# Nanobody replacements against a PAS domain-containing protein

The target is a PAS domain-containing protein from a marine sediment metagenome.

Target sequence: MDIEYNKEEVREKFKDLFEHSLDLIYVNDLYGNFLDANELTLISLGYERKDIPNLSFTDLLDRDNLIKAFNTLEEVKKTGKQSAQREYKLKTKTGDYIFIETYSIPLKKNGKLYGILGIAKNITKRISFFIKH

Starting nanobody, numbered sequentially: QVQLQESGGGSVQAGGSLTLSCAASGYTSYLPFMGWFRQAPGKENEGVAAISNADGSTTYADSVKGRFTISRDNAKDTVYLRMNSLKPEDTAIYYCASFVGRTFRDVKLGYWGQGTQVTVSS

Predicted complex (target, then binder):
């Protein structure tokens, strides 16, 4: 019995990895709106998939983190990449905070940037000691 | 330092026109919108018009639709507000802003100019 894979089957397997990843995986447009997010991302932030059309990282980040986020988007727009991982403090739906360490890659359509794909680790436990101070 | 400098304010009779300009200096635009806000005597700050740096789309307050036009000169980092058919109720200090938010009434992060006075007399 031959095992045959095609490009569509491989792409479907990558969608399964998206939803089962141990990392937070999400897509934002250039305004900070979420275009998609995996289940771990939604659970970590306290949101549901139905919330995505009205969810923006501008609702999750304070002033300093918003400045950092939009500086990173500009870096990706100008250079095509993010030079280093970045940490963000995010406010969940319930008002708690999580910390993530994230890296972003550009999403382009017809050569034009329309958003970013972010991959992040939740580092809240690693940070929690320092939050008390 | 990012700075936004407004110009073009002044006094005009009702029905007249003015064009405001906002020039950015020392500025690399990281935020998706530029726009205009105003504060009339005894009133809260309100959004007037905004233009997207990403796609050039525009948004206007209902009170100014059809009378005001926002535009941007990409080469010079300058935003304009052309104000026609001015009314006494348009009298306010007009502030230029570079900002992000869900609407111009829900600003999450903004950089603001010093303001320019527009006075419309009856």
């Amino acid at each position: 019995m031959d095992i045959e894979y095609n490009k569509e089957e491989v792409r479907e397997k990558f969608k399964d990895l998206f939803e089962h990843s141990l990392d937070l995986i999400y897509v934002n447009d250039l305004y900070g709106n979420f275009l998609d997010a995996n289940e771990l991302t939604l659970i970590s932030l306290g949101y549901e998939r139905k919330d995505i059309p009205n969810l923006s990282f501008t609702d999750l980040l304070d002033r300093d983190n918003l400045i950092k986020a939009f500086n990173t988007l500009e870096e990706v727009k100008k250079t095509g990449k993010q030079s280093a991982q970045r940490e963000y403090k995010l406010k969940t739906k319930t008002g708690d905070y999580i910390f993530i360490e994230t890296y972003s890659i550009p999403l382009k359509k017809n050569g034009k940037l329309y958003g970013i794909l972010g991959i992040a680790k939740n580092i809240t436990k690693r940070i929690s000691f320092f939050i008390k101070h | 330092q990012v700075q936004l400098q407004e110009s073009g304010g002044g006094s005009v009779q009702a029905g007249g026109s003015l064009t405001l300009s906002c020039a950015a200096s020392g500025y690399t635009s990281y935020l998706p919108f530029m726009g205009w806000f105003r504060q009339a005597p005894g009133k809260e700050n309100e959004g007037v018009a905004a233009i997207s740096n990403a796609d050039g789309s525009t948004t206007y307050a209902d009170s100014v639709k059809g009378r005001f036009t926002i535009s941007r000169d990409n080469a010079k980092d300058t935003v304009y507000l052309r104000m026609n058919s001015l009314k006494p109720e348009d009298t306010a200090i007009y502030y230029c802003a570079s900002f992000v938010g869900r609407t111009f009434r829900d600003v999450k992060l903004g950089y603001w100019g010093q303001g320019t006075q527009v006075t419309v007399s009856s």

All structures and binding outcomes here are computed rather than measured.

## CDR2 and the target loop around Y31

Round 1 makes the replacement A54Y in CDR2, where alanine rests against target Y31. Predicted binding improves, and A54Y is carried forward. The tyrosine reaches target L30 as well as Y31, probably burying more nonpolar surface than a methyl group can.

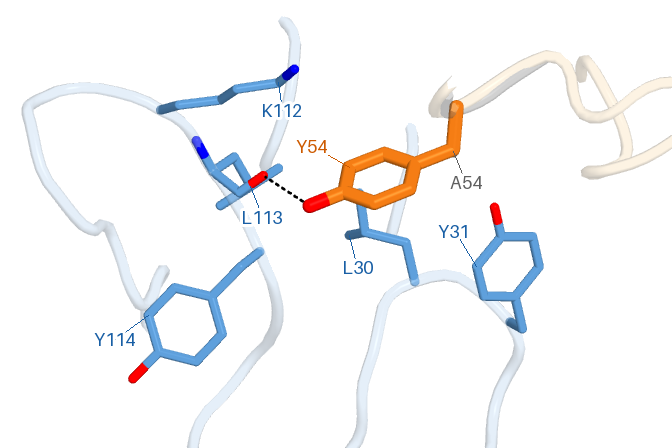
A54Y near target L30 and Y31, with the old side chain gray, the new one orange and target residues blue. Throughout, dashed lines are the polar contacts of just the one model drawn; the text follows the consensus of the predictions, so the two can differ.

Round 2 tries S52I+Y54E; binder S52 hydrogen-bonds to target Y31, and Y54 touches target L30 and Y31. The pair makes for a far worse predicted binder than the best design so far. I52 keeps contact without the hydrogen bond, while E54 trades target Y31 for contact and a backbone hydrogen bond with K112. Either loss could be responsible.

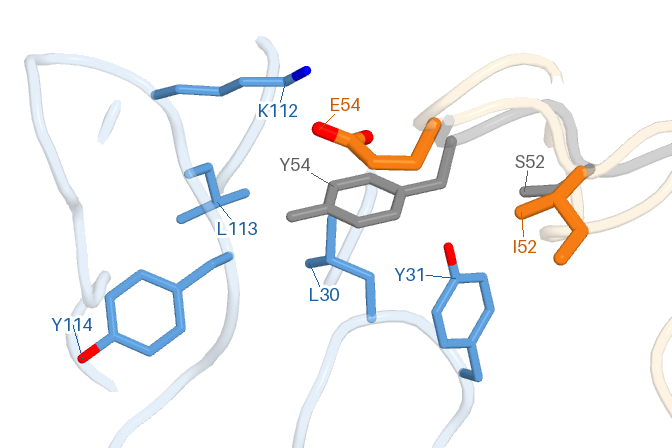
S52I+Y54E near target L30, Y31 and K112.

## CDR3 near target D59, and the contacts around target Y31

Round 3 places R102H in CDR3, where arginine hydrogen-bonds to the backbone of target N54. Introducing it leaves predicted affinity about the same, and it is not kept. Histidine bonds to target D59 instead, so one polar contact may compensate for another.

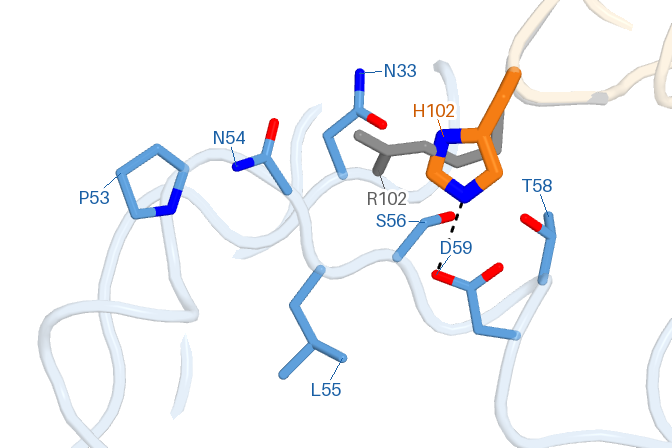
R102H near target N54 and D59.

Round 4 tests K108N, replacing a lysine that touches target T58 and forms a salt bridge with D59. Modelled binding suffers. Asparagine retains only the T58 contact, and binder L109 loses target I67. The missing charge pair is a likely cause.

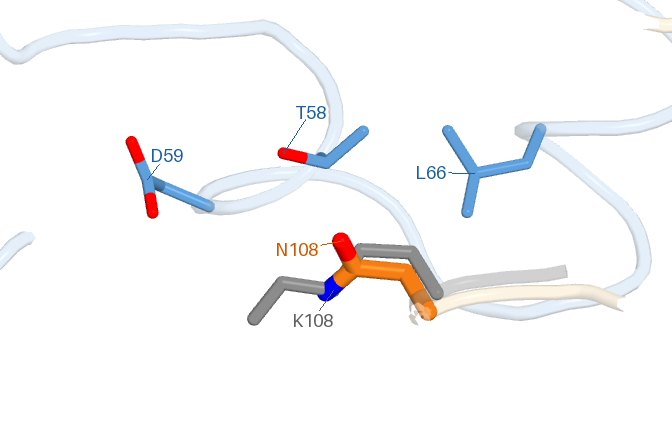
K108N near target T58 and D59.

Round 5 combines P32I+S52M. The CDR1 proline sits against target Y31 and F70, and the serine hydrogen-bonds to that same tyrosine. The result is expected to be a far worse binder. No reliable bound arrangement emerges, so contacts cannot explain the loss.

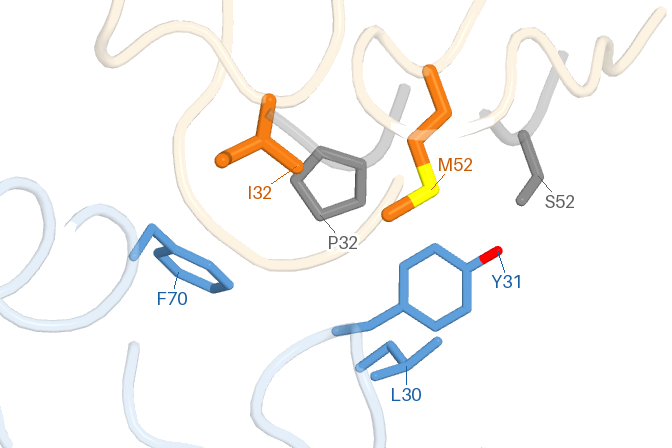
P32I+S52M near target Y31 and F70.

Round 6 applies R102A+Y111R in CDR3, where arginine bonds to target N54 and tyrosine grazes target R63 and I67. Together they sharply lower predicted affinity. The placement of the binder becomes uncertain; a lost hydrogen bond or a new positive charge near target R63 might contribute.

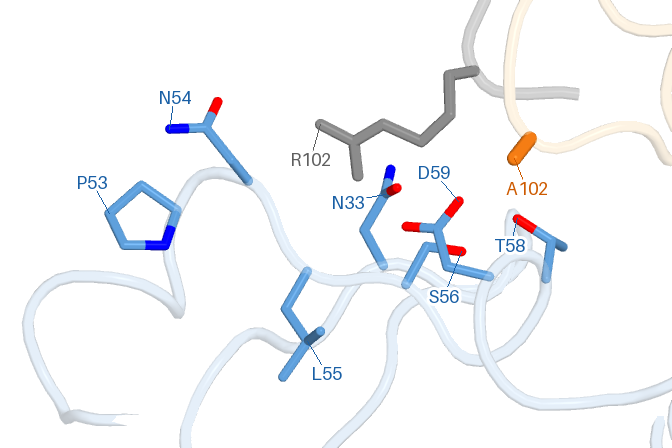
R102A, overlaid on the earlier design's pose, near target N54 and D59.

Round 7 changes only the proline against target Y31 and F70, with P32E. Computed binding suffers greatly. The modelled complex is unreliable, but a carboxylate plausibly fits poorly against two aromatic rings, and proline may also help shape CDR1.

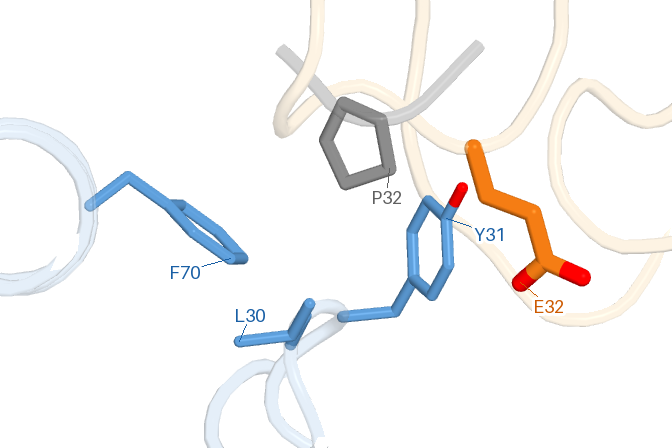
P32E near target Y31 and F70.

## CDR1 and CDR3 along the target's helical surface

Round 8 tries L109Q, at a CDR3 leucine lying against target R63, L66 and I67. It makes for a much worse binder in the prediction. Glutamine retains only L66, and binder K108 loses its salt bridge, despite some contacts gained elsewhere. A polar amide probably cannot reproduce leucine's fit to this largely nonpolar patch.

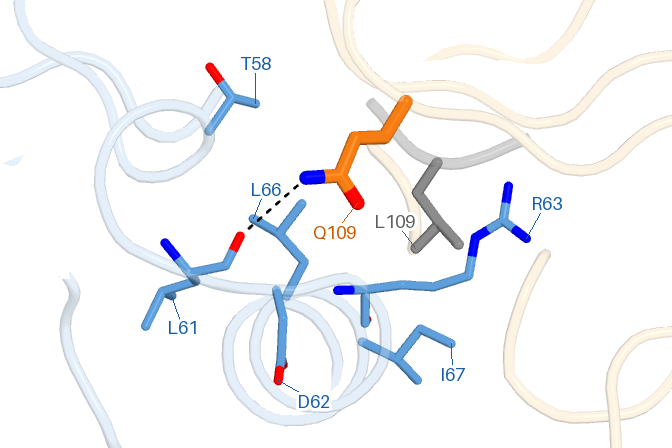
L109Q near target R63, L66 and I67.

Round 9 brings Y27K+S29V into CDR1, where Y27 has no consistent target contact and S29 only brushes target E74. Predicted affinity stays roughly level, and neither replacement is retained. K27 also lacks a steady partner and V29 merely skims target I67, F70 and N71, apparently too lightly to matter.

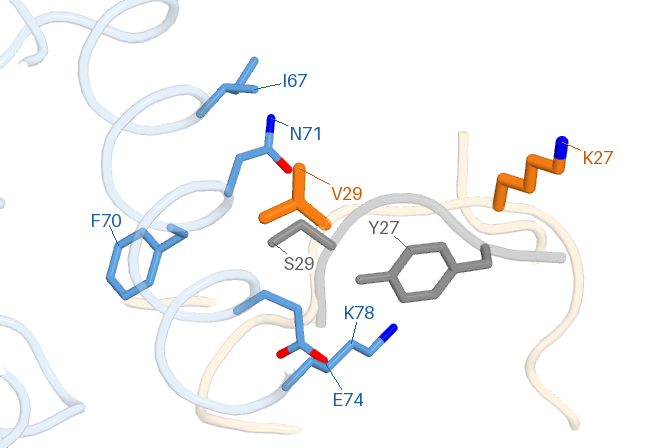
Y27K+S29V with target I67, F70, N71 and E74.

Round 10 returns with K108L to the lysine that meets target T58 and D59. Predicted binding suffers heavily. Leucine still touches T58 but forms no salt bridge, and binder R102 loses its hydrogen bond to target N54. As with asparagine, contact with T58 seems insufficient without the positive charge.

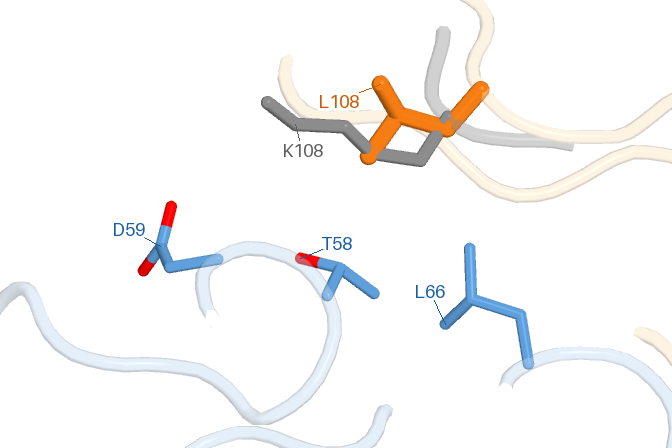
K108L near target T58 and D59.

Round 11 pairs S29F+Y111F. The serine has marginal contact with target E74, and the tyrosine with target R63 and I67. The pair makes for a better predicted binder and joins A54Y in the best design so far. F29 lies against target I67, F70, N71 and E74, F111 settles on I67, and binder V100 gains target T58. Greater burial of the helical surface probably helps, though neither replacement can be credited alone.

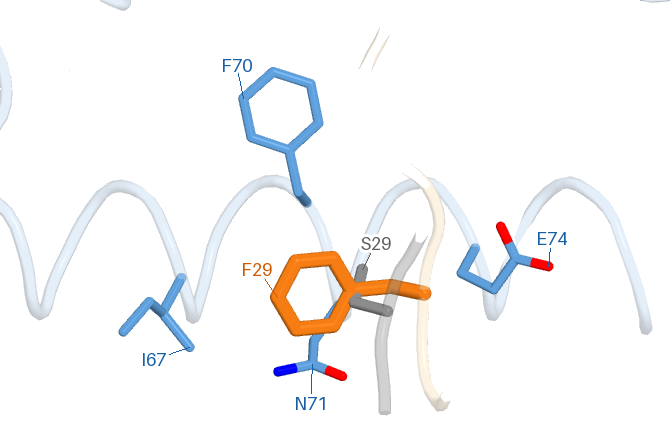
S29F near target I67, F70, N71 and E74.

Round 12 tests P32Y+G110E, altering the proline on target Y31 and F70 and a CDR3 glycine that grazes target R63. Introducing both greatly lowers expected affinity. No dependable complex is obtained, leaving the cause unresolved, although the result fits a preference for proline at binder position 32.

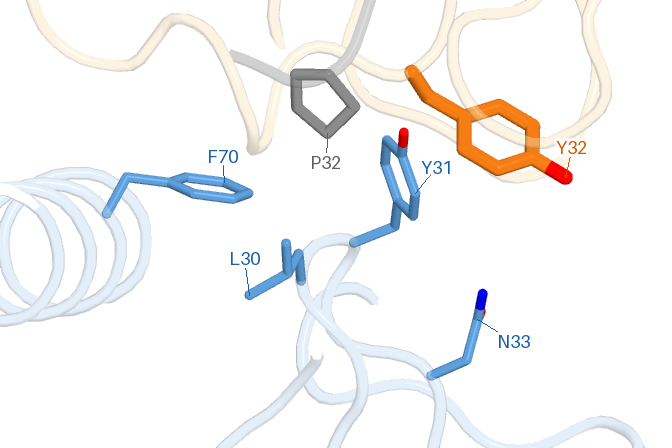
P32Y near target Y31 and F70.

Round 13 makes L109I, exchanging the leucine on target R63, L66 and I67 for its isomer. Modelled binding deteriorates sharply. Isoleucine only skims R63, binder K108 loses its salt bridge, and binder F29 loses target F70 and E74. Hydrophobicity alone appears insufficient, and branching nearer the backbone may disturb how the binder sits.

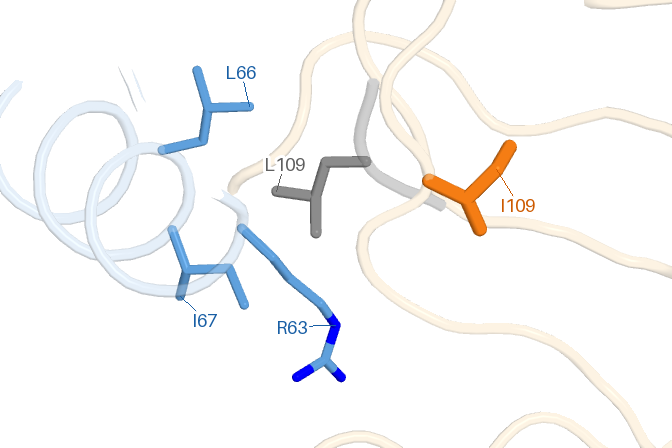
L109I near target R63, L66 and I67.

Round 14 applies Y30W+L31H in CDR1, where tyrosine lightly touches target F70 and E74 and leucine rests on F70. The predicted binder is far worse. W30 contacts target E74, but H31 has no stable partner, and binder F29 loses target F70 and E74. Reduced coverage of F70 may explain the decline, which cannot be assigned to one replacement.

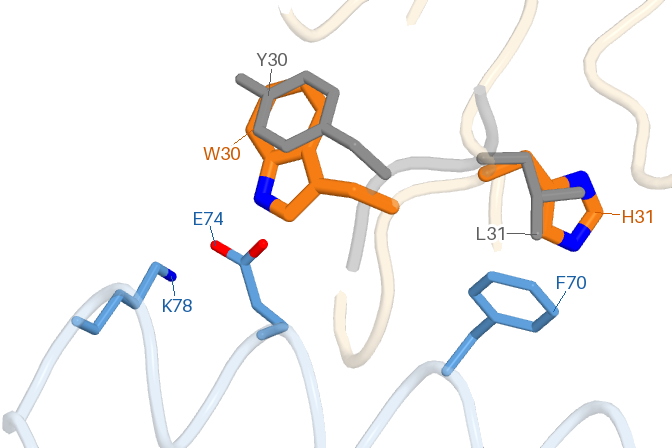
Y30W+L31H near target F70 and E74.

## Charged positions in CDR2 and CDR3

Round 15 combines D55A+K108H. The aspartate brushes target Y31, while the lysine touches target T58 and pairs with D59. These changes lower computed affinity by a large margin. The bound position is uncertain; a mostly neutral histidine would probably forfeit the salt bridge, but D55A may also contribute.

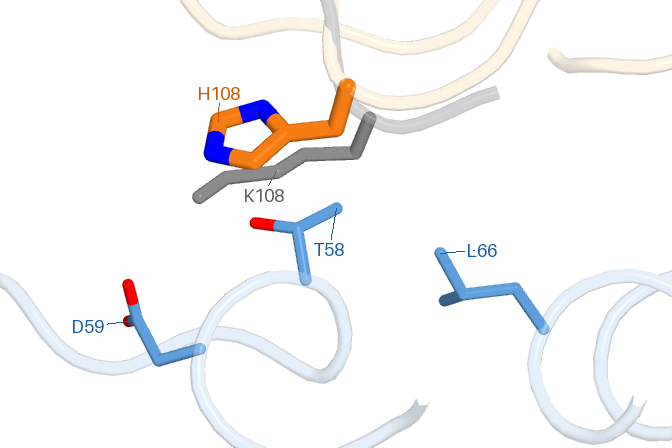
K108H near target T58 and D59.

Round 16 tries R102E. In the best design so far, this arginine both hydrogen-bonds to target N54 and forms a salt bridge with target D59. Predicted binding suffers severely. Glutamate holds no steady contact, plausibly because D59 repels it, whereas histidine could still donate a hydrogen bond.

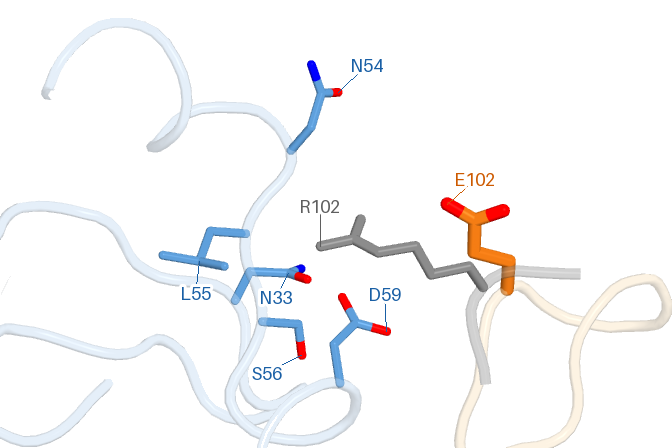
R102E near target N54 and D59.

## The whole interface

The best design overall is S29F+A54Y+Y111F, which has a confidently modelled interface and is predicted to bind far better than the starting nanobody.

Final sequence: QVQLQESGGGSVQAGGSLTLSCAASGYTFYLPFMGWFRQAPGKENEGVAAISNYDGSTTYADSVKGRFTISRDNAKDTVYLRMNSLKPEDTAIYYCASFVGRTFRDVKLGFWGQGTQVTVSS

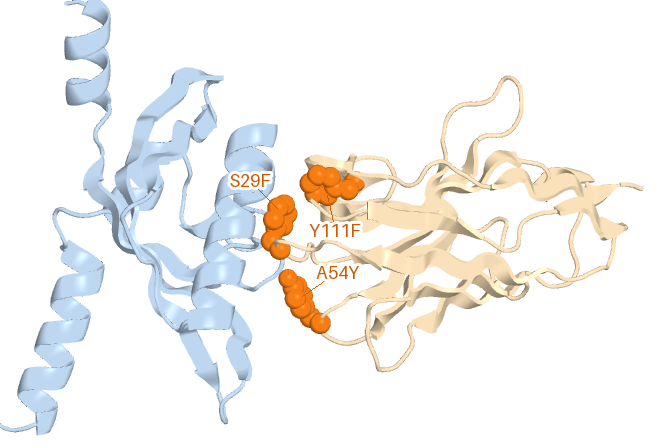
The final complex, with the target pale blue, the binder pale orange and the side chains of S29F+A54Y+Y111F as orange spheres.

The predictions favor aromatic and nonpolar coverage of two target regions. At the target's L30 and Y31 loop, they favor tyrosine at binder position 54, alongside P32, the untested F33 and the hydrogen-bonding S52. On the helical surface from target R63 to E74, they favor the phenylalanine pair at binder positions 29 and 111, with L31 and V100 on target F70 and specifically leucine at position 109.

Near target D59, the predictions favor positively charged lysine at binder position 108 and a hydrogen-bond donor, arginine or histidine, at 102. They argue against glutamate at 32 or 102, neutral replacements at 108, and changes in either polarity or branching at 109.